# Changing a nanobody against a TetR family regulator

The surface this nanobody covers is mostly helical, with hydrophobic side chains set among charged and polar ones. It belongs to a TetR family transcriptional regulator C-terminal domain-containing protein from Bacteroidota.

Target: MNQFKELLERSEQPIELIKNFFLGIADEGEKSHKKGCIVANTIVEMTFVDEDLEKEAAQILKDTEALYTNTIISEQRKGNLQSAISADVLGKHLITLWCGINSSRRIYPDRNILHQQIELQLQILQ

Starting nanobody: QVQLQESGGGLVQPGGSLRLSCAASGRILKYAFNSWFRQAPGKEREFVATAVSSTNITFYADSVQGRFTVSRDNAKNTVYLQMNSLKPEDTAVYYCAIGRGFFSVDDYDYWGQGTQVTVSS

Predicted structure:
């Protein structure tokens, strides 16, 4: 995630970069598509099985949430993001979307439907 | 399935210019990172530049910032790397790659076969 943090910090359009990241999940190759995100899978699969792995995965999600939230705060202050929803809520929404997409992409063969779902969920960042 | 084919490599004098092309065929990836990597003899493959599909966002390695320009022609499904002010240290095999939006080789699912660029007097 340090590389993604650098991308967001260096971009003049970090909200569009975030949107592109989510939309690109549907375009991944078949092997990557079926593997999903290991962090999200670890949270789902390791709860009640390995507390140390769950805590590590949860921390990664919390760090990613902070990255989204801080990016959103900055863009709201600049007037680049029209939404009146708090950055805290929007950051949590993006984490929920990321976890949900990971599950959905493992069971939906139609990439166009997955794109439409992601686009719908990203409308909150207008 | 995406297939990538680089072209435009060759021999050029220091200070010269080359334009590399990467034609993509197969499934069109609207939201991918379209990247150039290079590998000099005896060295690891390193990131050069990327263009983020569906945006005007680009990123460059520090070593090429200001000299190289990456662009994309969506109608032709082709990514270009304009290389200006070339130096001998730019000598490498240049690969195009499409992937999930990071700078690491591991973030890319699809690769071309490479095109040789040699900068020599």
């Amino acid at each position: 995630m340090n590389q993604f943090k650098e991308l967001l910090e260096r971009s003049e359009q970090p909200i569009e970069l975030i949107k592109n990241f989510f939309l690109g999940i549907a375009d991944e190759g078949e092997k990557s598509h079926k593997k999903g995100c290991i962090v999200a899978n670890t949270i789902v699969e390791m709860t009640f099985v390995d507390e140390d792995l769950e805590k590590e995965a949860a921390q990664i999600l919390k760090d990613t949430e902070a990255l989204y939230t801080n990016t959103i705060i900055s863009e709201q202050r600049k007037g680049n993001l029209q939404s009146a929803i708090s950055a805290d809520v929007l950051g949590k929404h993006l984490i929920t979307l990321w976890c949900g997409i990971n599950s959905s992409r493992r069971i939906y063969p139609d990439r166009n439907i997955l794109h439409q779902q992601i686009e719908l969920q990203l409308q909150i960042l207008q | 399935q995406v297939q990538l084919q680089e072209s435009g490599g060759g021999l050029v004098q220091p200070g010269g210019s080359l334009r590399l092309s990467c034609a993509a065929s197969g499934r069109i990836l609207k939201y991918a990172f379209n990247s150039w990597f290079r590998q000099a003899p005896g060295k690891e493959r390193e990131f050069v530049a990327t263009a983020v599909s569906s945006t005007n966002i680009t990123f460059y390695a520090d070593s090429v910032q200001g000299r190289f320009t990456v662009s994309r022609d969506n109608a032709k499904n082709t990514v270009y790397l304009q290389m200006n002010s070339l130096k001998p240290e730019d000598t490498a095999v240049y690969y195009c790659a499409i992937g999930r939006g990071f700078f690491s080789v591991d973030d890319y699912d699809y690769w071309g076969q490479g095109t040789q660029v040699t900068v020599s007097s």

Every structure and binding effect here is a computed prediction, not a measurement. Numbering is sequential along each chain, not by an antibody scheme. Changed residues are the binder's, and the residues they touch are the target's.

## Arg27 to Lys, Ser54 to Thr, Phe59 to Tyr

Arg27 contacts Arg111 and the Asp27 backbone, Ser54 grazes Asn20, and Phe59 rests on Leu7, Arg10 and Leu17. Introduce these changes and you get a predicted decline in binding. No reliable pose emerges, though a hydroxyl may sit poorly among those leucines.

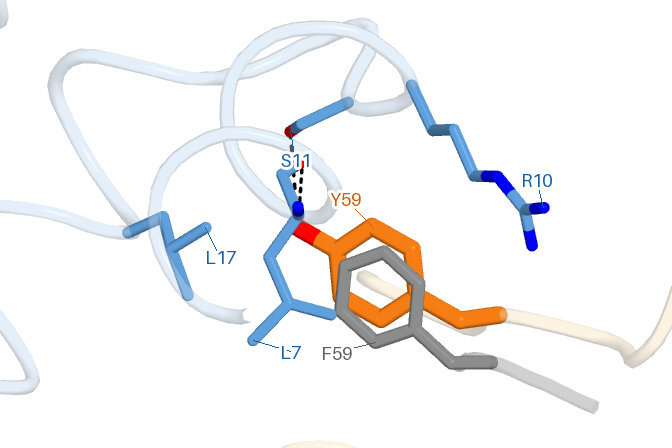
Phe59 to Tyr near Leu7, Arg10 and Leu17, with the old side chain gray, the new one orange and target residues blue. These views use one predicted model apiece and draw its polar contacts as dashes; some don't hold up in repeat predictions, and the text doesn't count them.

## Thr55 to Ser, Arg100 to Asn, Ser104 to Asp

Thr55 brushes Asn20, Arg100 salt-bridges Glu28, and Ser104's backbone hydrogen-bonds to Gln3. Predicted affinity rises, making this mutant the running best.

Asn100 hydrogen-bonds to Glu28 and the Phe21 backbone while lying against Phe21 and Gly24. Asp104 keeps the backbone bond, and Ser55 makes no lasting contact. A short amide's close fit may outweigh the lost salt bridge, but no change is tested alone.

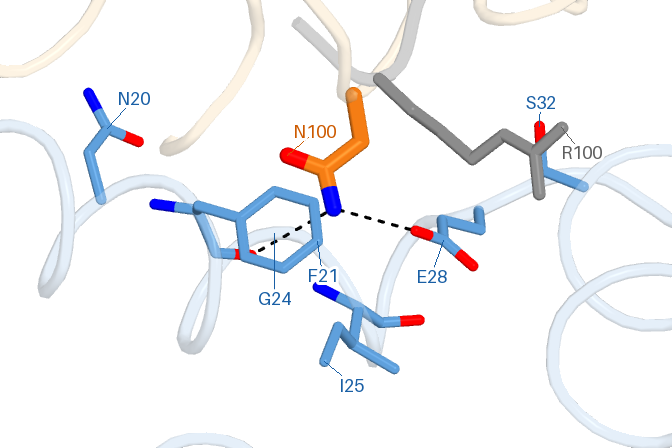
Arg100 to Asn near Phe21, Gly24 and Glu28.

## Phe59 to Tyr, Phe103 to Ile, Asp109 to Gly

Both phenylalanines touch Leu7, and Asp109 hydrogen-bonds to Gly29 and Ser32. Modelling suggests much poorer binding. The pose is uncertain, but disturbing hydrophobic and polar anchors together is a plausible cause.

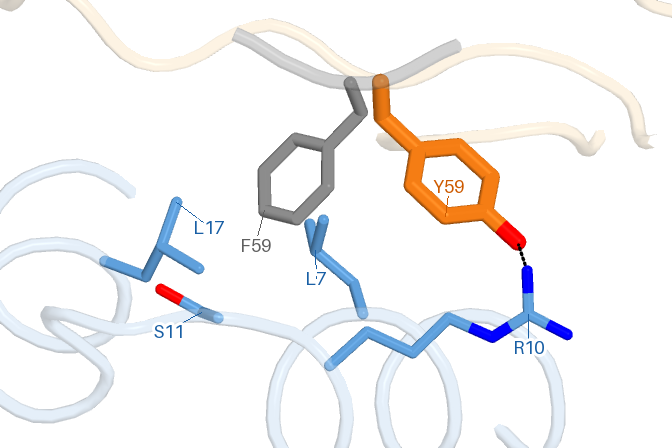
Phe59 to Tyr near Leu7, Ser11 and Leu17.

## Val52 to Leu, Phe102 to Gly, Val105 to Pro

Val52 touches Asn20, Phe102 lies against Phe4, Leu7 and Phe21, and Val105 skims Lys31. Predicted binding goes sharply up, and this becomes the running best.

Leu52 still meets Asn20, Gly102 and Pro105 hardly touch the target, and binder Phe103 gains contact with Arg10. The contacts don't explain so large a gain. Glycine and proline may favor a better-fitting shape of the CDR3 loop.

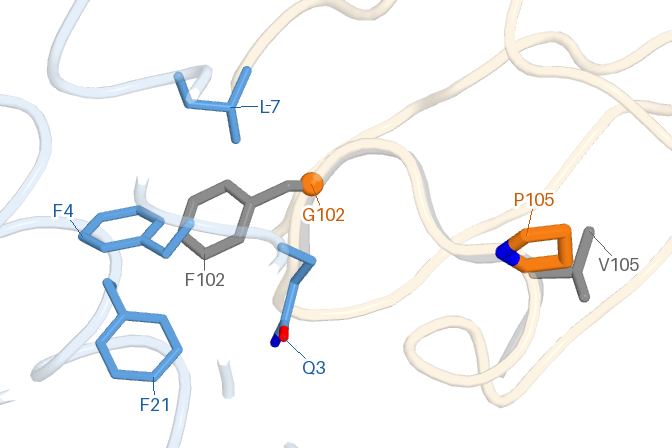
Phe102 to Gly and Val105 to Pro, with target Gln3, Phe4, Leu7 and Phe21.

## Tyr31 to His, Phe103 to Ala, Asp109 to Tyr

Tyr31 contacts Leu23 and His115 and hydrogen-bonds to Glu119. Phe103 covers Glu6, Leu7 and Arg10, while Asp109 holds Gly29 and Ser32. In simulations, this mutant binds far less favorably than the running best.

His31 bonds to His115 but misses Glu119, Ala103 reaches only Gln3, and Tyr109 offers packing without hydrogen bonds. The new contacts apparently cannot replace the old.

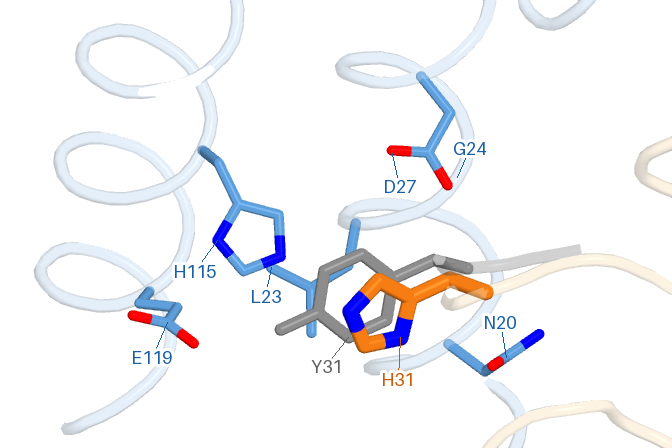
Tyr31 to His near Leu23, His115 and Glu119.

## Tyr31 to Phe, Gly102 to Glu, Asp109 to Tyr

Tyr31 bonds to Glu119, Gly102 grazes Leu7, and Asp109 bonds to Gly29 and Ser32. This binder is predicted to underperform the running best by a wide margin.

Phe31 keeps the ring contacts but lacks the hydroxyl for Glu119. Glu102 meets hydrophobic Phe4, and Tyr109 again loses aspartate's hydrogen bonds. Each could contribute.

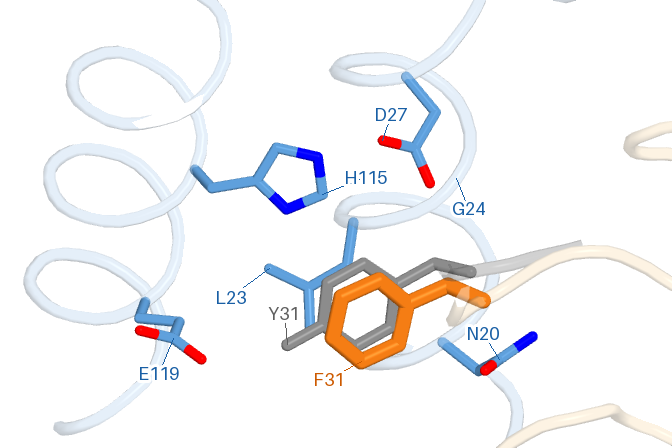
Tyr31 to Phe near Leu23, His115 and Glu119.

## Phe33 to Pro, Asn100 to Gln, Asp104 to Gly

Phe33 rests on Leu17, Asn100 bonds to Phe21 and Glu28, and Asp104 touches Gln3. Make these changes and predicted binding drops steeply, with no dependable pose. Proline may distort CDR1, and glutamine may be too long for asparagine's spot.

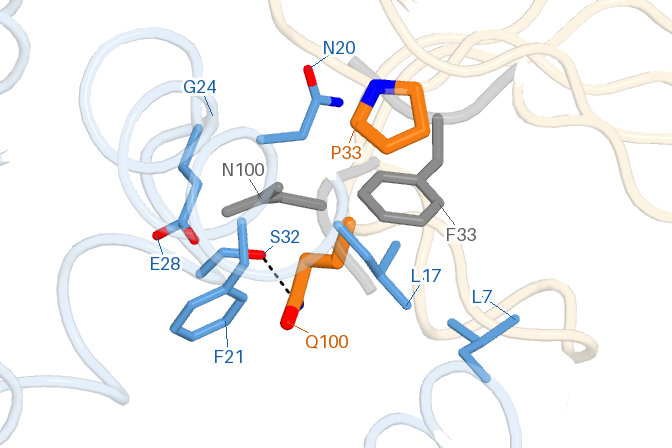
Asn100 to Gln and Phe33 to Pro near Leu17, Phe21 and Glu28.

## Arg27 to Phe, Tyr31 to Glu, Ser55 to Ala

Arg27 lies against Arg111, Tyr31 bonds to Glu119, and Ser55 brushes Glu16 and Asn20. Computed affinity falls a long way. The placement is unresolved, but Glu31 would remove a ring and bring negative charge toward Glu119.

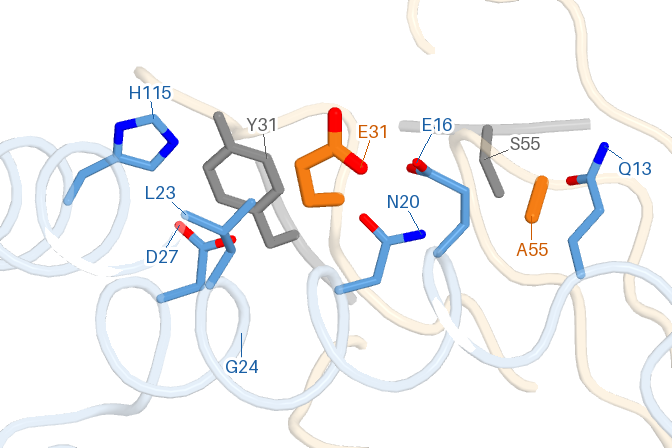
Tyr31 to Glu and Ser55 to Ala near Glu16, Leu23 and His115.

## Leu52 to Tyr, Asp106 to Glu, Asp107 to Leu

Leu52 touches Asn20, Asp106's backbone bonds to Lys31 and Lys35, and Asp107 salt-bridges Lys35. The model suggests far weaker binding.

Tyr52 and Leu107 find hydrogen bonds involving backbone atoms, but both links to Lys35 vanish and binder Ile57 and Phe59 lose contacts. Lost charge pairing and crowding of CDR2 are plausible causes.

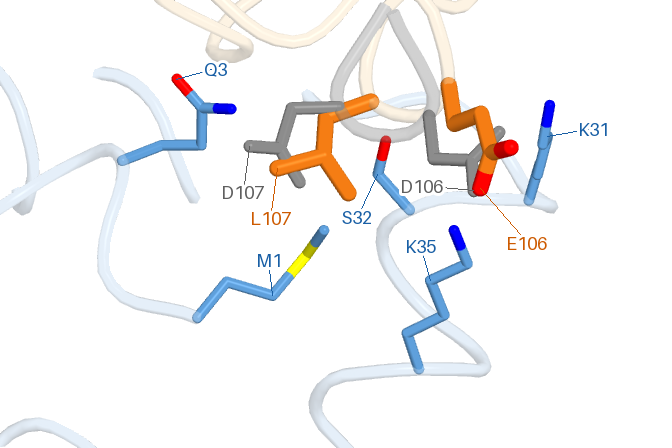
Asp106 to Glu and Asp107 to Leu near Lys31, Ser32 and Lys35.

## Leu52 to Val, Asn100 to Arg, Asp104 to Ser

These restore starting residues where Leu52 meets Asn20, Asn100 meets Phe21, Gly24 and Glu28, and Asp104 meets Gln3. Predicted binding is far down against the running best.

Arg100 regains its salt bridge but no longer packs against Phe21 or Gly24. Val52 only skims Asn20, and Ser104 drifts free. Close fit seems to matter, and Gly102 and Pro105 appear insufficient without this trio.

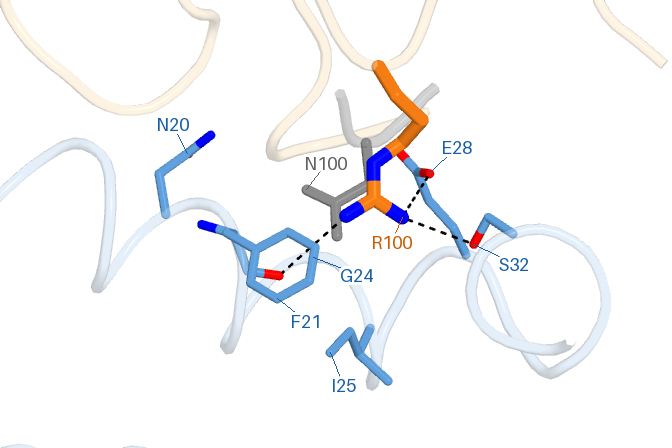
Asn100 to Arg near Phe21, Gly24 and Glu28.

## Phe33 to Asn, Gly101 to Asp, Asp109 to Gly

Phe33 contacts Leu17, Gly101 grazes Leu7, and Asp109 holds Gly29 and Ser32. The modelled mutant binds much less favorably, without a trustworthy pose. Polar groups probably suit the leucines poorly, and glycine lacks aspartate's hydrogen-bonding side chain.

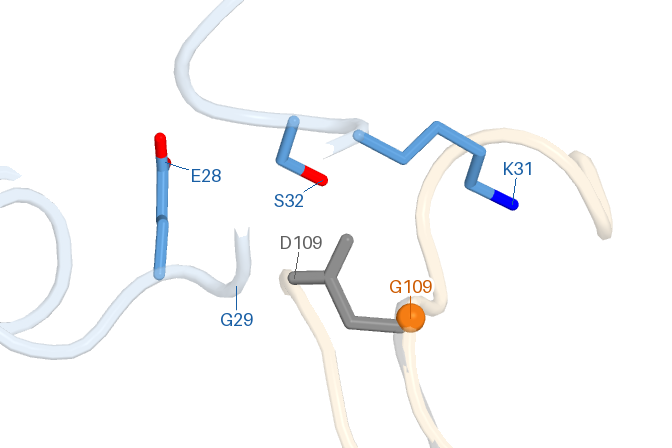
Asp109 to Gly near Gly29 and Ser32, overlaid on the running best's pose.

## Ser55 to Arg, Gly101 to Leu, Asp109 to Thr

Ser55 brushes Glu16, Gly101 brushes Leu7, and Asp109 bonds to Gly29 and Ser32. This binder is expected to trail the running best badly.

Arg55 salt-bridges Glu16, but Leu101 and Thr109 make no stable contact, and binder Tyr31 loses Glu119. One new charge pair apparently cannot cover those losses.

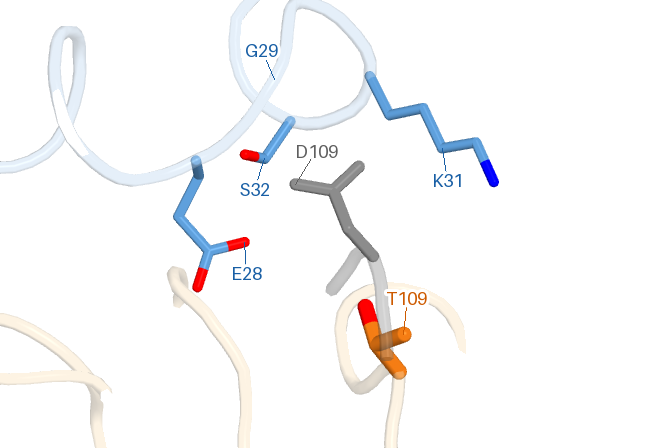
Asp109 to Thr near Gly29 and Ser32.

## Phe33 to His, Phe59 to Glu, Asp104 to Gln

Both phenylalanines rest on Leu17, and Asp104 touches Gln3. These changes bring a large predicted decline. No clear pose forms, perhaps because the target's leucine patch loses two hydrophobic partners.

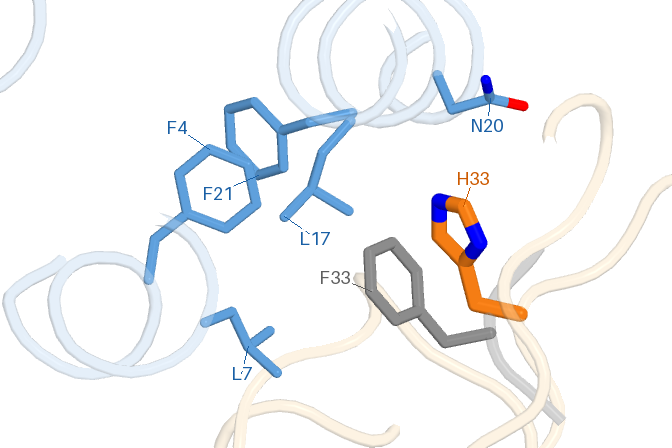
Phe33 to His near Leu7, Leu17 and Phe21, overlaid on the running best's pose.

## Leu29 to Arg, Leu52 to Gln, Phe103 to Tyr

Leu29 touches Asp27, Leu52 touches Asn20, and Phe103 covers Glu6, Leu7 and Arg10. Predicted affinity falls sharply. An uncertain pose obscures the cause, though all three changes add polarity at packing positions.

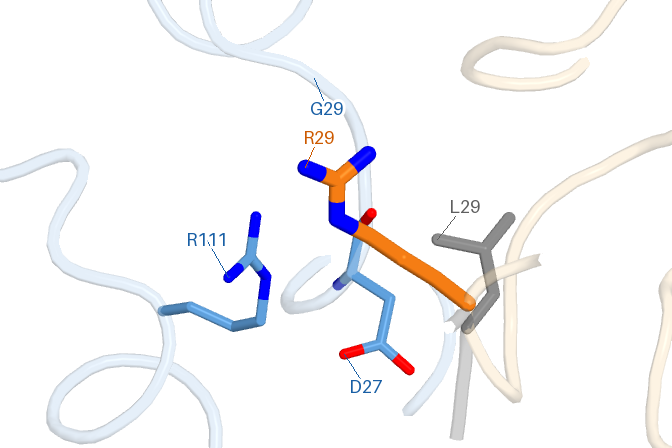
Leu29 to Arg near Asp27 and Arg111.

## Phe59 to Asn, Phe103 to Pro, Asp109 to Gln

Phe59 and Phe103 share Leu7 and Arg10, while Asp109 grips Gly29 and Ser32. The calculation points to far poorer binding and settles on no convincing pose. Losing both rings probably leaves Leu7 poorly covered.

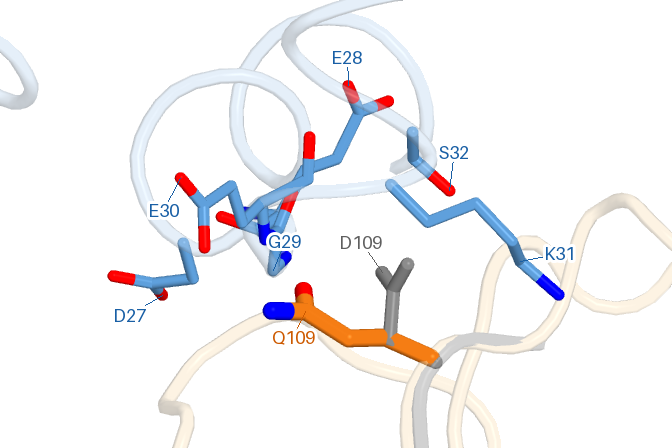
Asp109 to Gln near Gly29 and Ser32, overlaid on the running best's pose.

## Leu52 to Trp, Gly102 to Asp, Tyr108 to Phe

Leu52 meets Asn20, Gly102 skims Leu7, and Tyr108's backbone bonds to Lys31. Predicted binding is well down, with the pose undetermined. Phenylalanine could keep that backbone bond, so tryptophan's bulk or aspartate's charge seems the likelier cause.

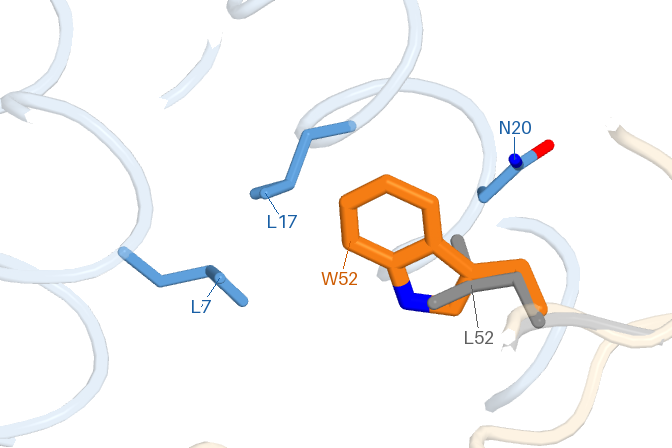
Leu52 to Trp near Leu17 and Asn20.

## What this target wants

The overall best carries Val52 to Leu, Thr55 to Ser, Arg100 to Asn, Phe102 to Gly, Ser104 to Asp and Val105 to Pro. It is predicted to bind far better than the start, with moderate confidence in its interface.

Final nanobody: QVQLQESGGGLVQPGGSLRLSCAASGRILKYAFNSWFRQAPGKEREFVATALSSSNITFYADSVQGRFTVSRDNAKNTVYLQMNSLKPEDTAVYYCAIGNGGFDPDDYDYWGQGTQVTVSS

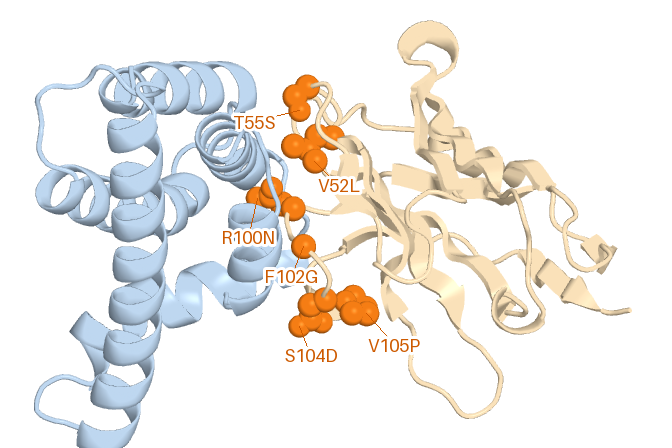
The final complex, with the target pale blue, the binder pale orange and changed side chains as orange spheres.

Because changes come in threes, advice on single positions is inference. The predictions favor phenylalanines at binder positions 33, 59 and 103 over the target's Leu7 and Leu17 patch, and a medium-sized Leu52 against Asn20. On the polar side, they favor binder Tyr31 reaching Glu119, compact Asn100 beside Phe21 and Glu28, Asp107 paired with Lys35, and Asp109 bonding to Gly29 and Ser32.

They also favor keeping binder Gly101, Gly102, Asp104 and Pro105, possibly for loop shape. They disfavor polar or smaller replacements for the interface phenylalanines, aromatic bulk at binder position 52, replacing Asp109, and trading close fit for a salt bridge.